# Side-chain changes in a minibinder against a Cellvibrionales ubiquinone-binding protein

Target, a ubiquinone-binding protein from Cellvibrionales (possibly one domain of it): MTLIERSALLPHSAEQIFDLVADIERYPEFLEGCVGAHILERTEHSVTATLRLSKGGISHGFTTQNTLKRPECMELKLIEGPFETFSGYWVFRPLGEGACKASLRLQFELAGGLASVAIGKLFDKVALDLVDAVVRRASQKLEPAG

Starting binder, 83 residues: SPNPFSKRALNAKVDELQAEAKRLGVDASTESDLIVIVRYMQRTFRILARGFKSEAAARREMRSWDRKLAKLVEKYEARLRAA

This is the structural model for those sequences.
Amino acid sequence: MTLIERSALLPHSAEQIFDLVADIERYPEFLEGCVGAHILERTEHSVTATLRLSKGGISHGFTTQNTLKRPECMELKLIEGPFETFSGYWVFRPLGEGACKASLRLQFELAGGLASVAIGKLFDKVALDLVDAVVRRASQKLEPAG
Amino acid sequence: SPNPFSKRALNAKVDELQAEAKRLGVDASTESDLIVIVRYMQRTFRILARGFKSEAAARREMRSWDRKLAKLVEKYEARLRAA
Repeated sequence: MTLIERSALLPHSAEQIFDLVADIERYPEFLEGCVGAHILERTEHSVTATLRLSKGGISHGFTTQNTLKRPECMELKLIEGPFETFSGYWVFRPLGEGACKASLRLQFELAGGLASVAIGKLFDKVALDLVDAVVRRASQKLEPAG
Repeated sequence: SPNPFSKRALNAKVDELQAEAKRLGVDASTESDLIVIVRYMQRTFRILARGFKSEAAARREMRSWDRKLAKLVEKYEARLRAA
């Protein structure tokens, strides 16, 4: 069982950070180990997407259905992937004007019967790095009000 | 001396403030304390975006925010010493 509980303070609005996190097609641009992203369905309140993670020529994909309540939270549920259990939840709490606290709770357990320690390490590393990757992406892509 | 307000320096400053907040336990504290930290980040970022004539000029603009942050750090360090 992997459990990630991580937060960050950001000098950008909850709306800006929510939109950055919800733009899943851009994850290969900034999330180390993510080599592909594909949207299967998108509505105002839901995004179903497949992410492909890779390290050392070994790759694996998984699909989540993400329930969106913009800008305040996003719930991630597993549709398909090598997990026995999987759940994720983002919260974007405003901190006055133009800033927020972004929090992620992510837990998963890889399915048994596979000897793929490398895949497990890849998923753990990506999960541990996710919030920091979002912080860096926000700094690179979002401009302050002048 | 290195420009403390370059994009690289700003990214490093954000990382440092995140780590400092976690070390001091501010991340689990009141909204008003968290606002001090994010306002500091916002002010730093706005100075970078507008530009500045010198490091000294940028530091003068930050002086009141430096004092606010220092009071916050002392508050939480005192709590750690008392625990």

The site comprised a patch of target strands bearing Leu9, Leu95 and Ala99, the loops at Pro11 and Glu97, and the helix and tail from Ser139 onward. The binder met it with its first two helices and their connecting loop. All structures and outcomes were computed, with nothing measured in a laboratory. Each trial modified the template, the best design up to that point, and was compared with it.

Trial 1. Asn11Asp and Gln42Tyr replaced two hydrogen-bonding residues. Asn11 had bonded to target Ser139, while Gln42 lay against target Pro11 and bonded to the backbone of Glu97 and Gly98. The predicted verdict was a severely impaired binder. No reliable pose emerged, so the new charge and the bulky ring could not be judged separately.

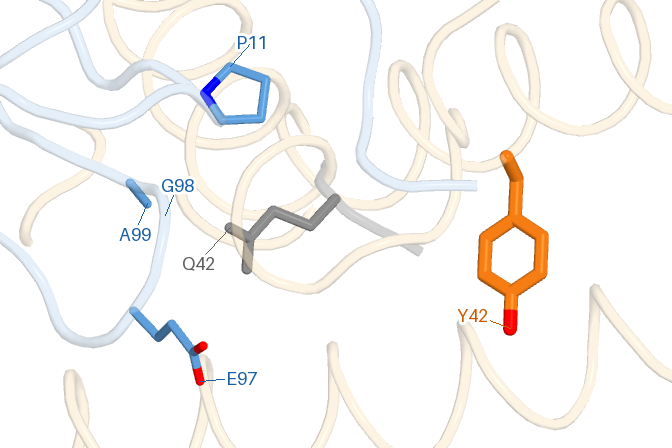
Gln42Tyr overlaid on the template's pose, with the old side chain gray, the new one orange, and target Pro11, Glu97, Gly98 and Ala99 blue. These views use one predicted model apiece and draw its polar contacts as dashes; the text counts only contacts that most of the models share.

Trial 2. Leu34Glu and Ile35Asp altered two helix 2 residues that packed against target Leu95, with Leu34 also reaching Leu9. With these changes, binding was expected to be far poorer. The binder could not be placed with confidence, probably because burying carboxylates against leucines costs them their water and offers no charged partner.

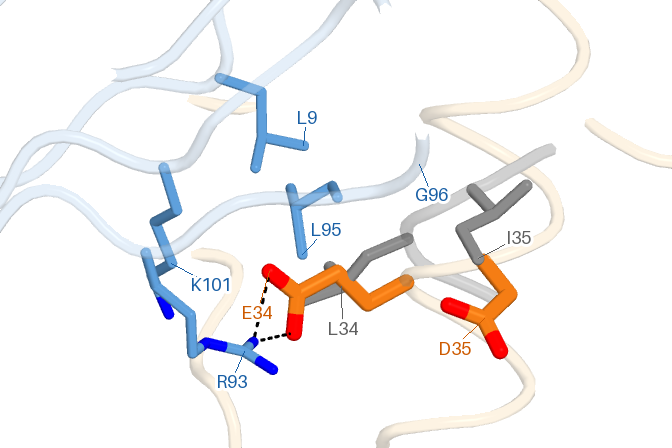
Leu34Glu and Ile35Asp near target Leu9, Arg93 and Leu95.

Trial 3. Val38Thr, Arg39His and Met41Phe were combined. Val38 had contacted target Leu95 and Ala99, Arg39 the Glu97 backbone, and Met41 both Leu9 and Pro11. The modelled interaction was strongly disfavoured, and the pose was uncertain. Added polarity at 38 or a rigid ring at 41 may have disturbed the nonpolar packing.

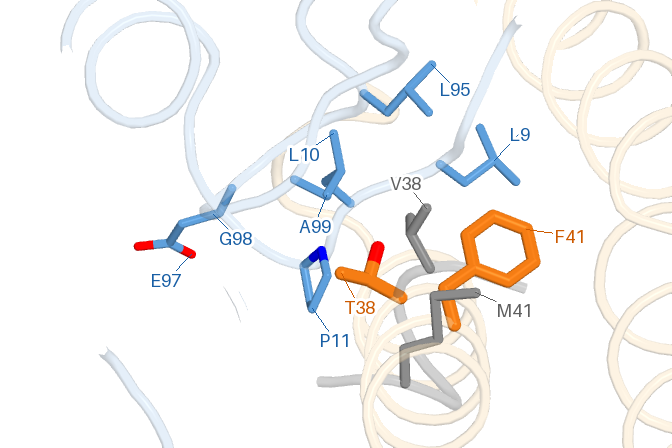
Val38Thr and Met41Phe with target Leu9, Pro11, Leu95 and Ala99.

Trial 4. Ala21Trp and Val38Phe enlarged a residue that grazed target Leu9 and one seated against target Leu95 and Ala99. The prediction was a much worse binder. No dependable pose was found, plausibly because one or both rings needed more room than was available.

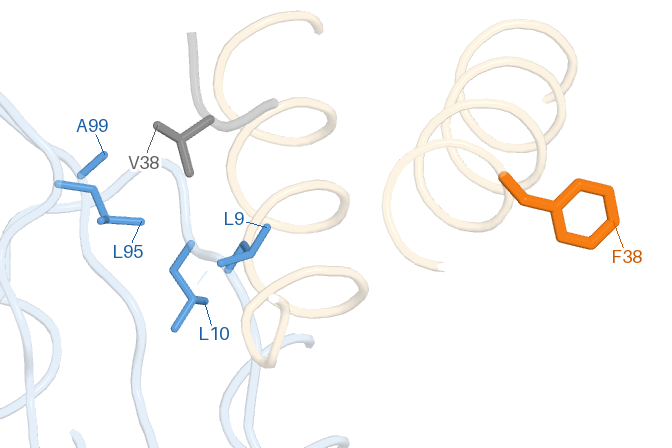
Val38Phe superimposed on the template's pose, beside target Leu9, Leu10, Leu95 and Ala99.

Trial 5. Ile37Phe, Thr44Ile and Phe45Arg were made together. Ile37 had packed against target Leu9, Thr44 had no persistent contact, and Phe45 lay against target His12 and Leu142 through Pro144. The set pushed predicted binding downward. Phe37 only brushed Leu9, and Ile44 stayed clear of the target. Arg45 met target Pro11 and Pro144 and hydrogen-bonded to the Ser139 backbone. This mix of gains and losses did not identify a cause.

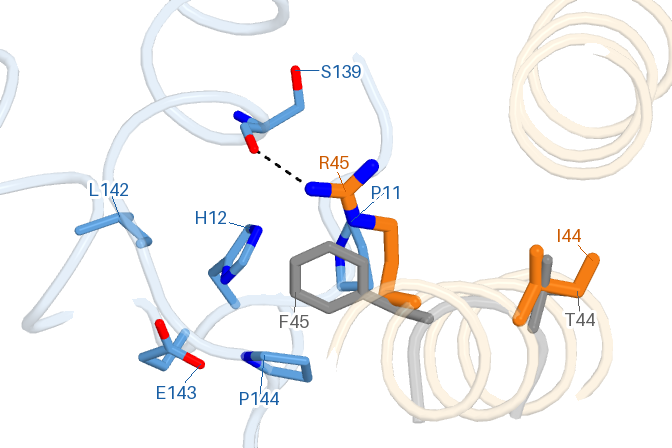
Phe45Arg and Thr44Ile near target Pro11, His12, Ser139 and Pro144.

Trial 6. Met41Val, Gln42Arg and Phe45Pro changed the stretch of helix 2 that covered target Leu9, Pro11, the Glu97 loop and the tail. There was reason to expect much weaker binding. The pose was unresolved. Proline, which lacks the backbone NH that a helix needs, was a likely contributor.

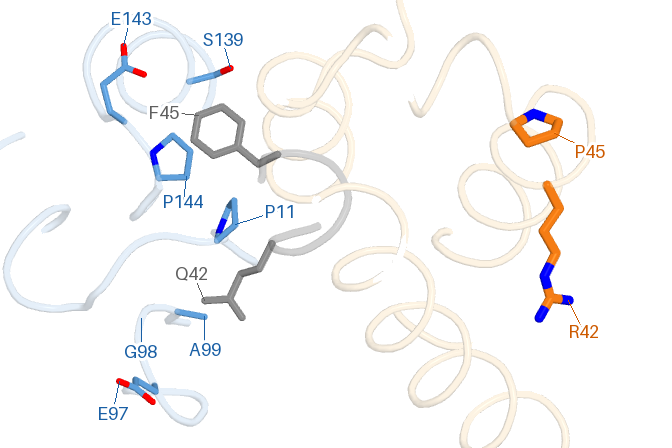
Gln42Arg and Phe45Pro overlaid on the template's pose, with target Pro11, Glu97, Ser139 and Pro144.

Trial 7. Leu34Gln and Phe45Arg replaced hydrophobic residues lying against target Leu9 and Leu95, and against target His12 and the tail, respectively. The computed verdict was an improved binder, and it became the template. Gln34 retained both leucine contacts, and binder Glu31 gained one with Leu95. Arg45 packed against target Pro11, His12 and Pro144 and hydrogen-bonded to Ser139 and the Leu142 backbone. Its long stem and polar tip appeared to suit this edge of the site, although trial 5 showed that Arg45 did not guarantee a gain.

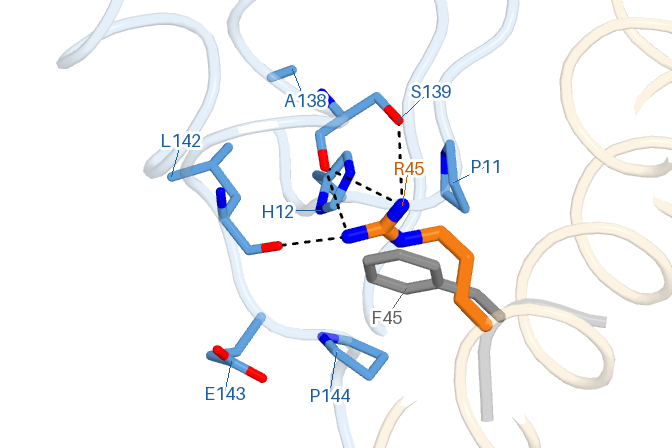
Phe45Arg among target Pro11, His12, Ser139, Leu142 and Pro144.

Trial 8. Met41Phe and Arg50Thr altered a contact with target Pro11 and a hydrogen bond to the target Gly146 backbone. Binding was predicted to be much poorer. Phe41 still met Pro11, but Thr50 made no lasting contact. Binder Gln18 also lost its bond to the target Leu9 backbone, and binder Ala49 left target Pro144. The rigid ring may have shifted the binder, though its effect was not isolated.

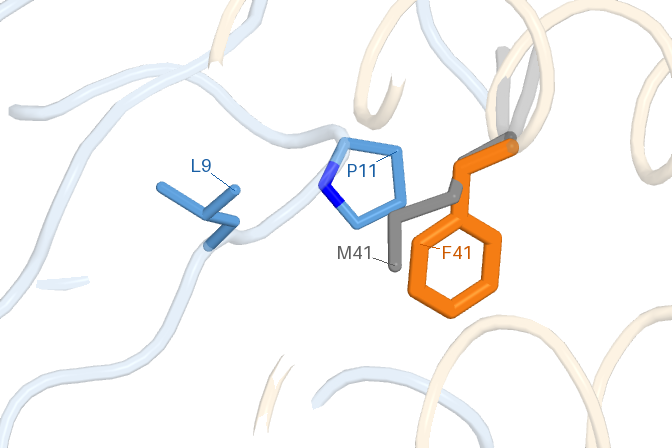
Met41Phe beside target Leu9 and Pro11.

Trial 9. Val14Gln, Ile37Phe and Arg50Tyr were combined. Val14 had no regular partner, Ile37 rested on target Leu9, and Arg50 bonded to target Gly146. The computed interaction was heavily disfavoured. Without a trustworthy pose, the cause remained open.

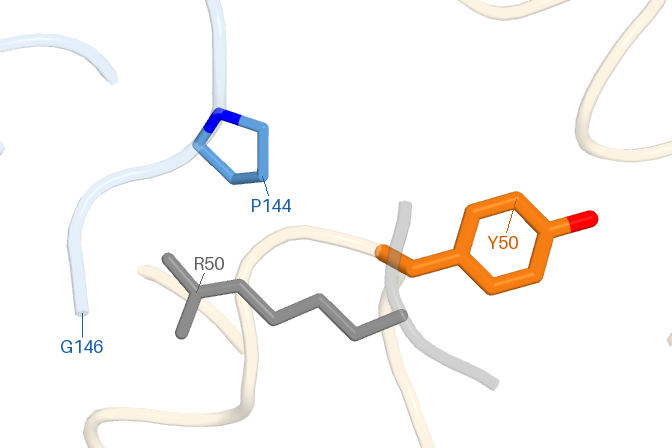
Arg50Tyr superimposed on the template's pose, near target Pro144 and Gly146.

Trial 10. Val14Gln and Arg50Tyr were repeated, now with Ser32Ala. Of the original residues, only Arg50 had a stable contact, at target Gly146. The prediction was a far worse binder, with no settled pose. Suspicion fell on the two changes shared with trial 9, but neither was tested alone.

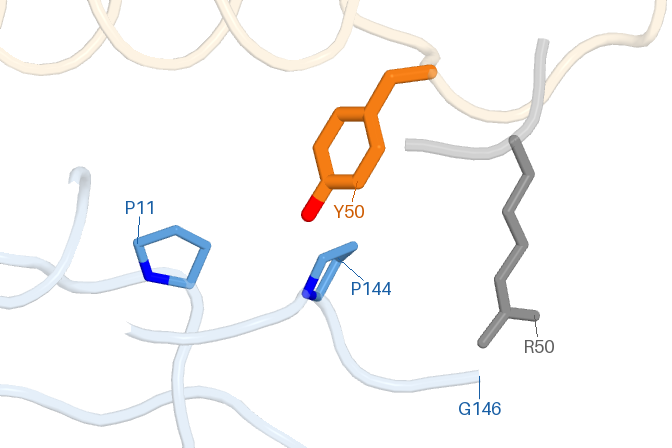
Arg50Tyr overlaid on the template's pose, with target Pro11, Pro144 and Gly146.

Trial 11. Val14Gln and Ile37Phe were joined by Arg43Phe. Only Ile37 had consistently touched the target, at Leu9. These changes pushed predicted binding upward and were carried forward. Gln14 grazed target Pro11 and Ser139, Phe37 grazed Leu9, and Phe43 had no steady partner, while binder Arg45 lost its bond to target Leu142. The contacts did not explain the gain.

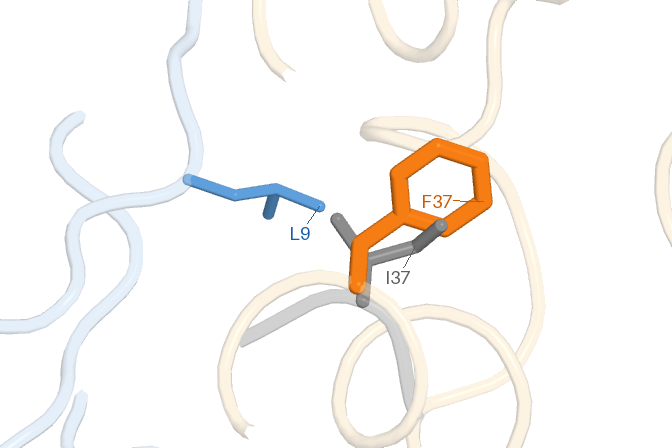
Ile37Phe beside target Leu9.

Trial 12. Thr44Ile and Arg50Tyr replaced a residue without lasting contacts and the hydrogen-bond donor to target Gly146. Binding was expected to be neither stronger nor weaker, and the template was retained. Neither new side chain engaged the target. Binder Gln14 gained a bond to target Ser139 and binder Met41 a contact with Leu9, while binder Lys22 lost its salt bridge to target Asp132. The Gly146 bond thus seemed dispensable in this context.

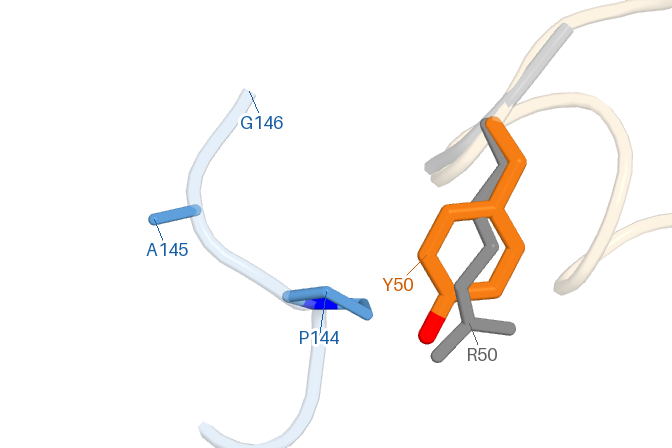
Arg50Tyr near target Pro144, Ala145 and Gly146.

Trial 13. Glu31Gly, Gln34Asn and Arg50Lys shortened three side chains. Glu31 had packed against target Leu95, Gln34 against Leu9 and Leu95, and Arg50 had bonded to Gly146. The modelled verdict was a greatly impaired binder. Asn34 kept only Leu9, Gly31 and Lys50 had no stable partners, and binder Val38 also lost Leu95. Uncovering that target leucine probably outweighed the new backbone bonds formed by binder Ser29 and Arg39.

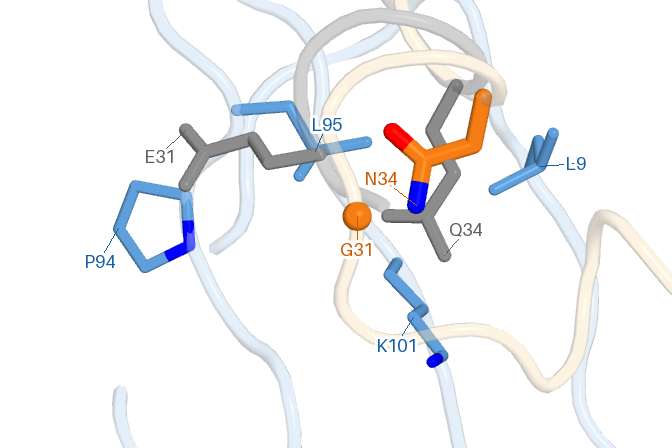
Gln34Asn and Glu31Gly with target Leu9, Pro94, Leu95 and Lys101.

Trial 14. Ser29Thr in the connecting loop and Trp65Phe in helix 3 changed residues with no sustained target contact. Binding was predicted to be better, and the variant became the template. Neither new residue engaged the target, but binder Val26 now packed against target Ser7, Leu9 and Lys101, while binder Asp27 lost a backbone bond to Lys101. An indirect adjustment of the loop was a possible explanation.

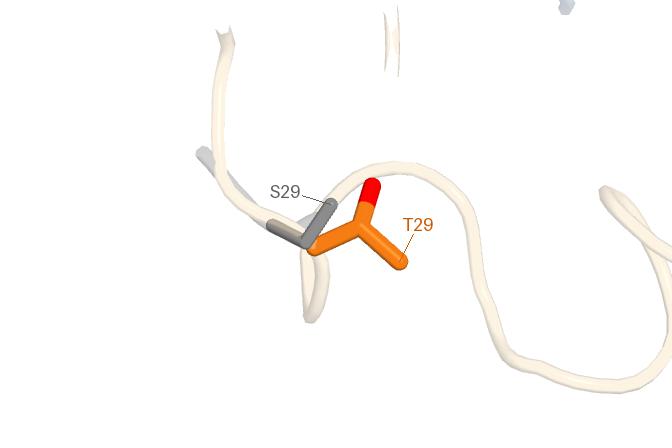
Ser29Thr, with no target residue close enough to be drawn.

Trial 15. Gln18Leu, Ile35Val and Val38Ile were combined. Gln18 had bonded to the target Leu9 backbone and touched Val135, Ile35 grazed Leu95, and Val38 sat against Leu9, Leu95 and Ala99. The predicted interaction was strongly disfavoured. Leu18 kept Val135 but could not form the hydrogen bond, Val35 lost contact, and Ile38 traded Leu95 for target Leu10. The missing bond and the retreat from Leu95 were both plausible causes.

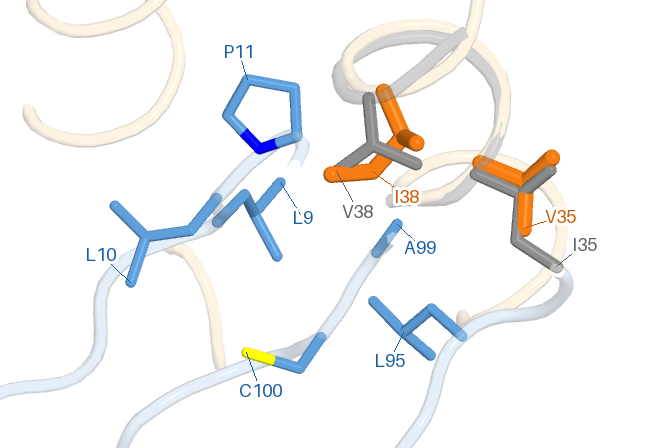
Val38Ile and Ile35Val near target Leu9, Leu10, Leu95 and Ala99.

Trial 16. Gln14Leu and Gln42Met replaced two amides near target Pro11, of which Gln42 also bonded to the backbone of target Glu97 and Gly98. No appreciable change in binding was predicted, and the template stood. Leu14 had no regular contact, Met42 packed against Pro11 and Gly98, and binder Ile35 settled against target Leu95. Packing by a similarly slender side chain may have offset the lost bonds.

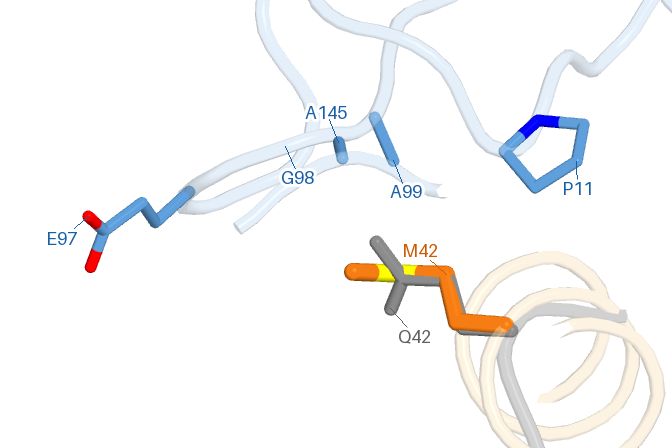
Gln42Met with target Pro11, Glu97, Gly98 and Ala99.

Trial 17. Val38Tyr and Arg39Tyr placed rings where valine had met target Leu9, Leu95 and Ala99 and arginine had skimmed the Glu97 loop. The pair pushed predicted binding sharply downward, leaving no credible pose. As in trial 4, crowding at position 38 was a reasonable inference.

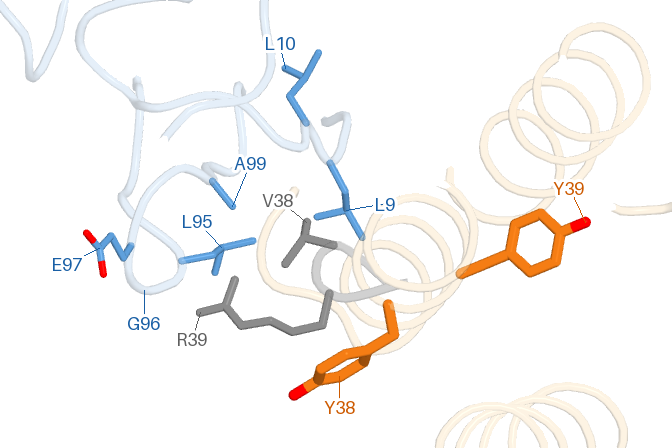
Val38Tyr and Arg39Tyr overlaid on the template's pose, with target Leu9, Leu95, Glu97 and Ala99.

The best design came from trial 14 and carried Val14Gln, Ser29Thr, Leu34Gln, Ile37Phe, Arg43Phe, Phe45Arg and Trp65Phe. Its interface was modelled with confidence, and its predicted binding was far better than that of the starting binder.

Final binder: SPNPFSKRALNAKQDELQAEAKRLGVDATTESDQIVFVRYMQFTRRILARGFKSEAAARREMRSFDRKLAKLVEKYEARLRAA

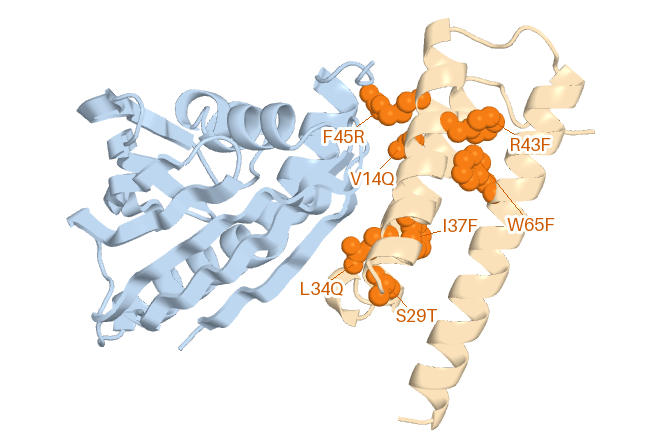
The final complex, with the target pale blue, the binder pale orange, and side chains that differ from the start as orange spheres.

The predictions favoured close coverage of target Leu9, Leu95, Ala99 and Pro11. At the centre, this meant a compact valine at binder position 38 and a flexible methionine at 41. Around them, Val26 and Phe37 met target Leu9, and side chains at 31 and 34 needed enough length to reach the leucines, with an uncharged one preferred at 34. Position 42 accepted glutamine or methionine.

At the margins, the favoured design used polar groups: binder Gln18 at the target Leu9 backbone, Arg45 along the target tail, and salt bridges from binder Lys22, Asp27 and Glu31 to target Asp132, Lys101 and Arg93, respectively. The predictions argued against rings at 38 or 41, paired acids at 34 and 35, shortened side chains over target Leu95, and proline within helix 2. Because every trial combined changes, these preferences remained inferences from grouped results.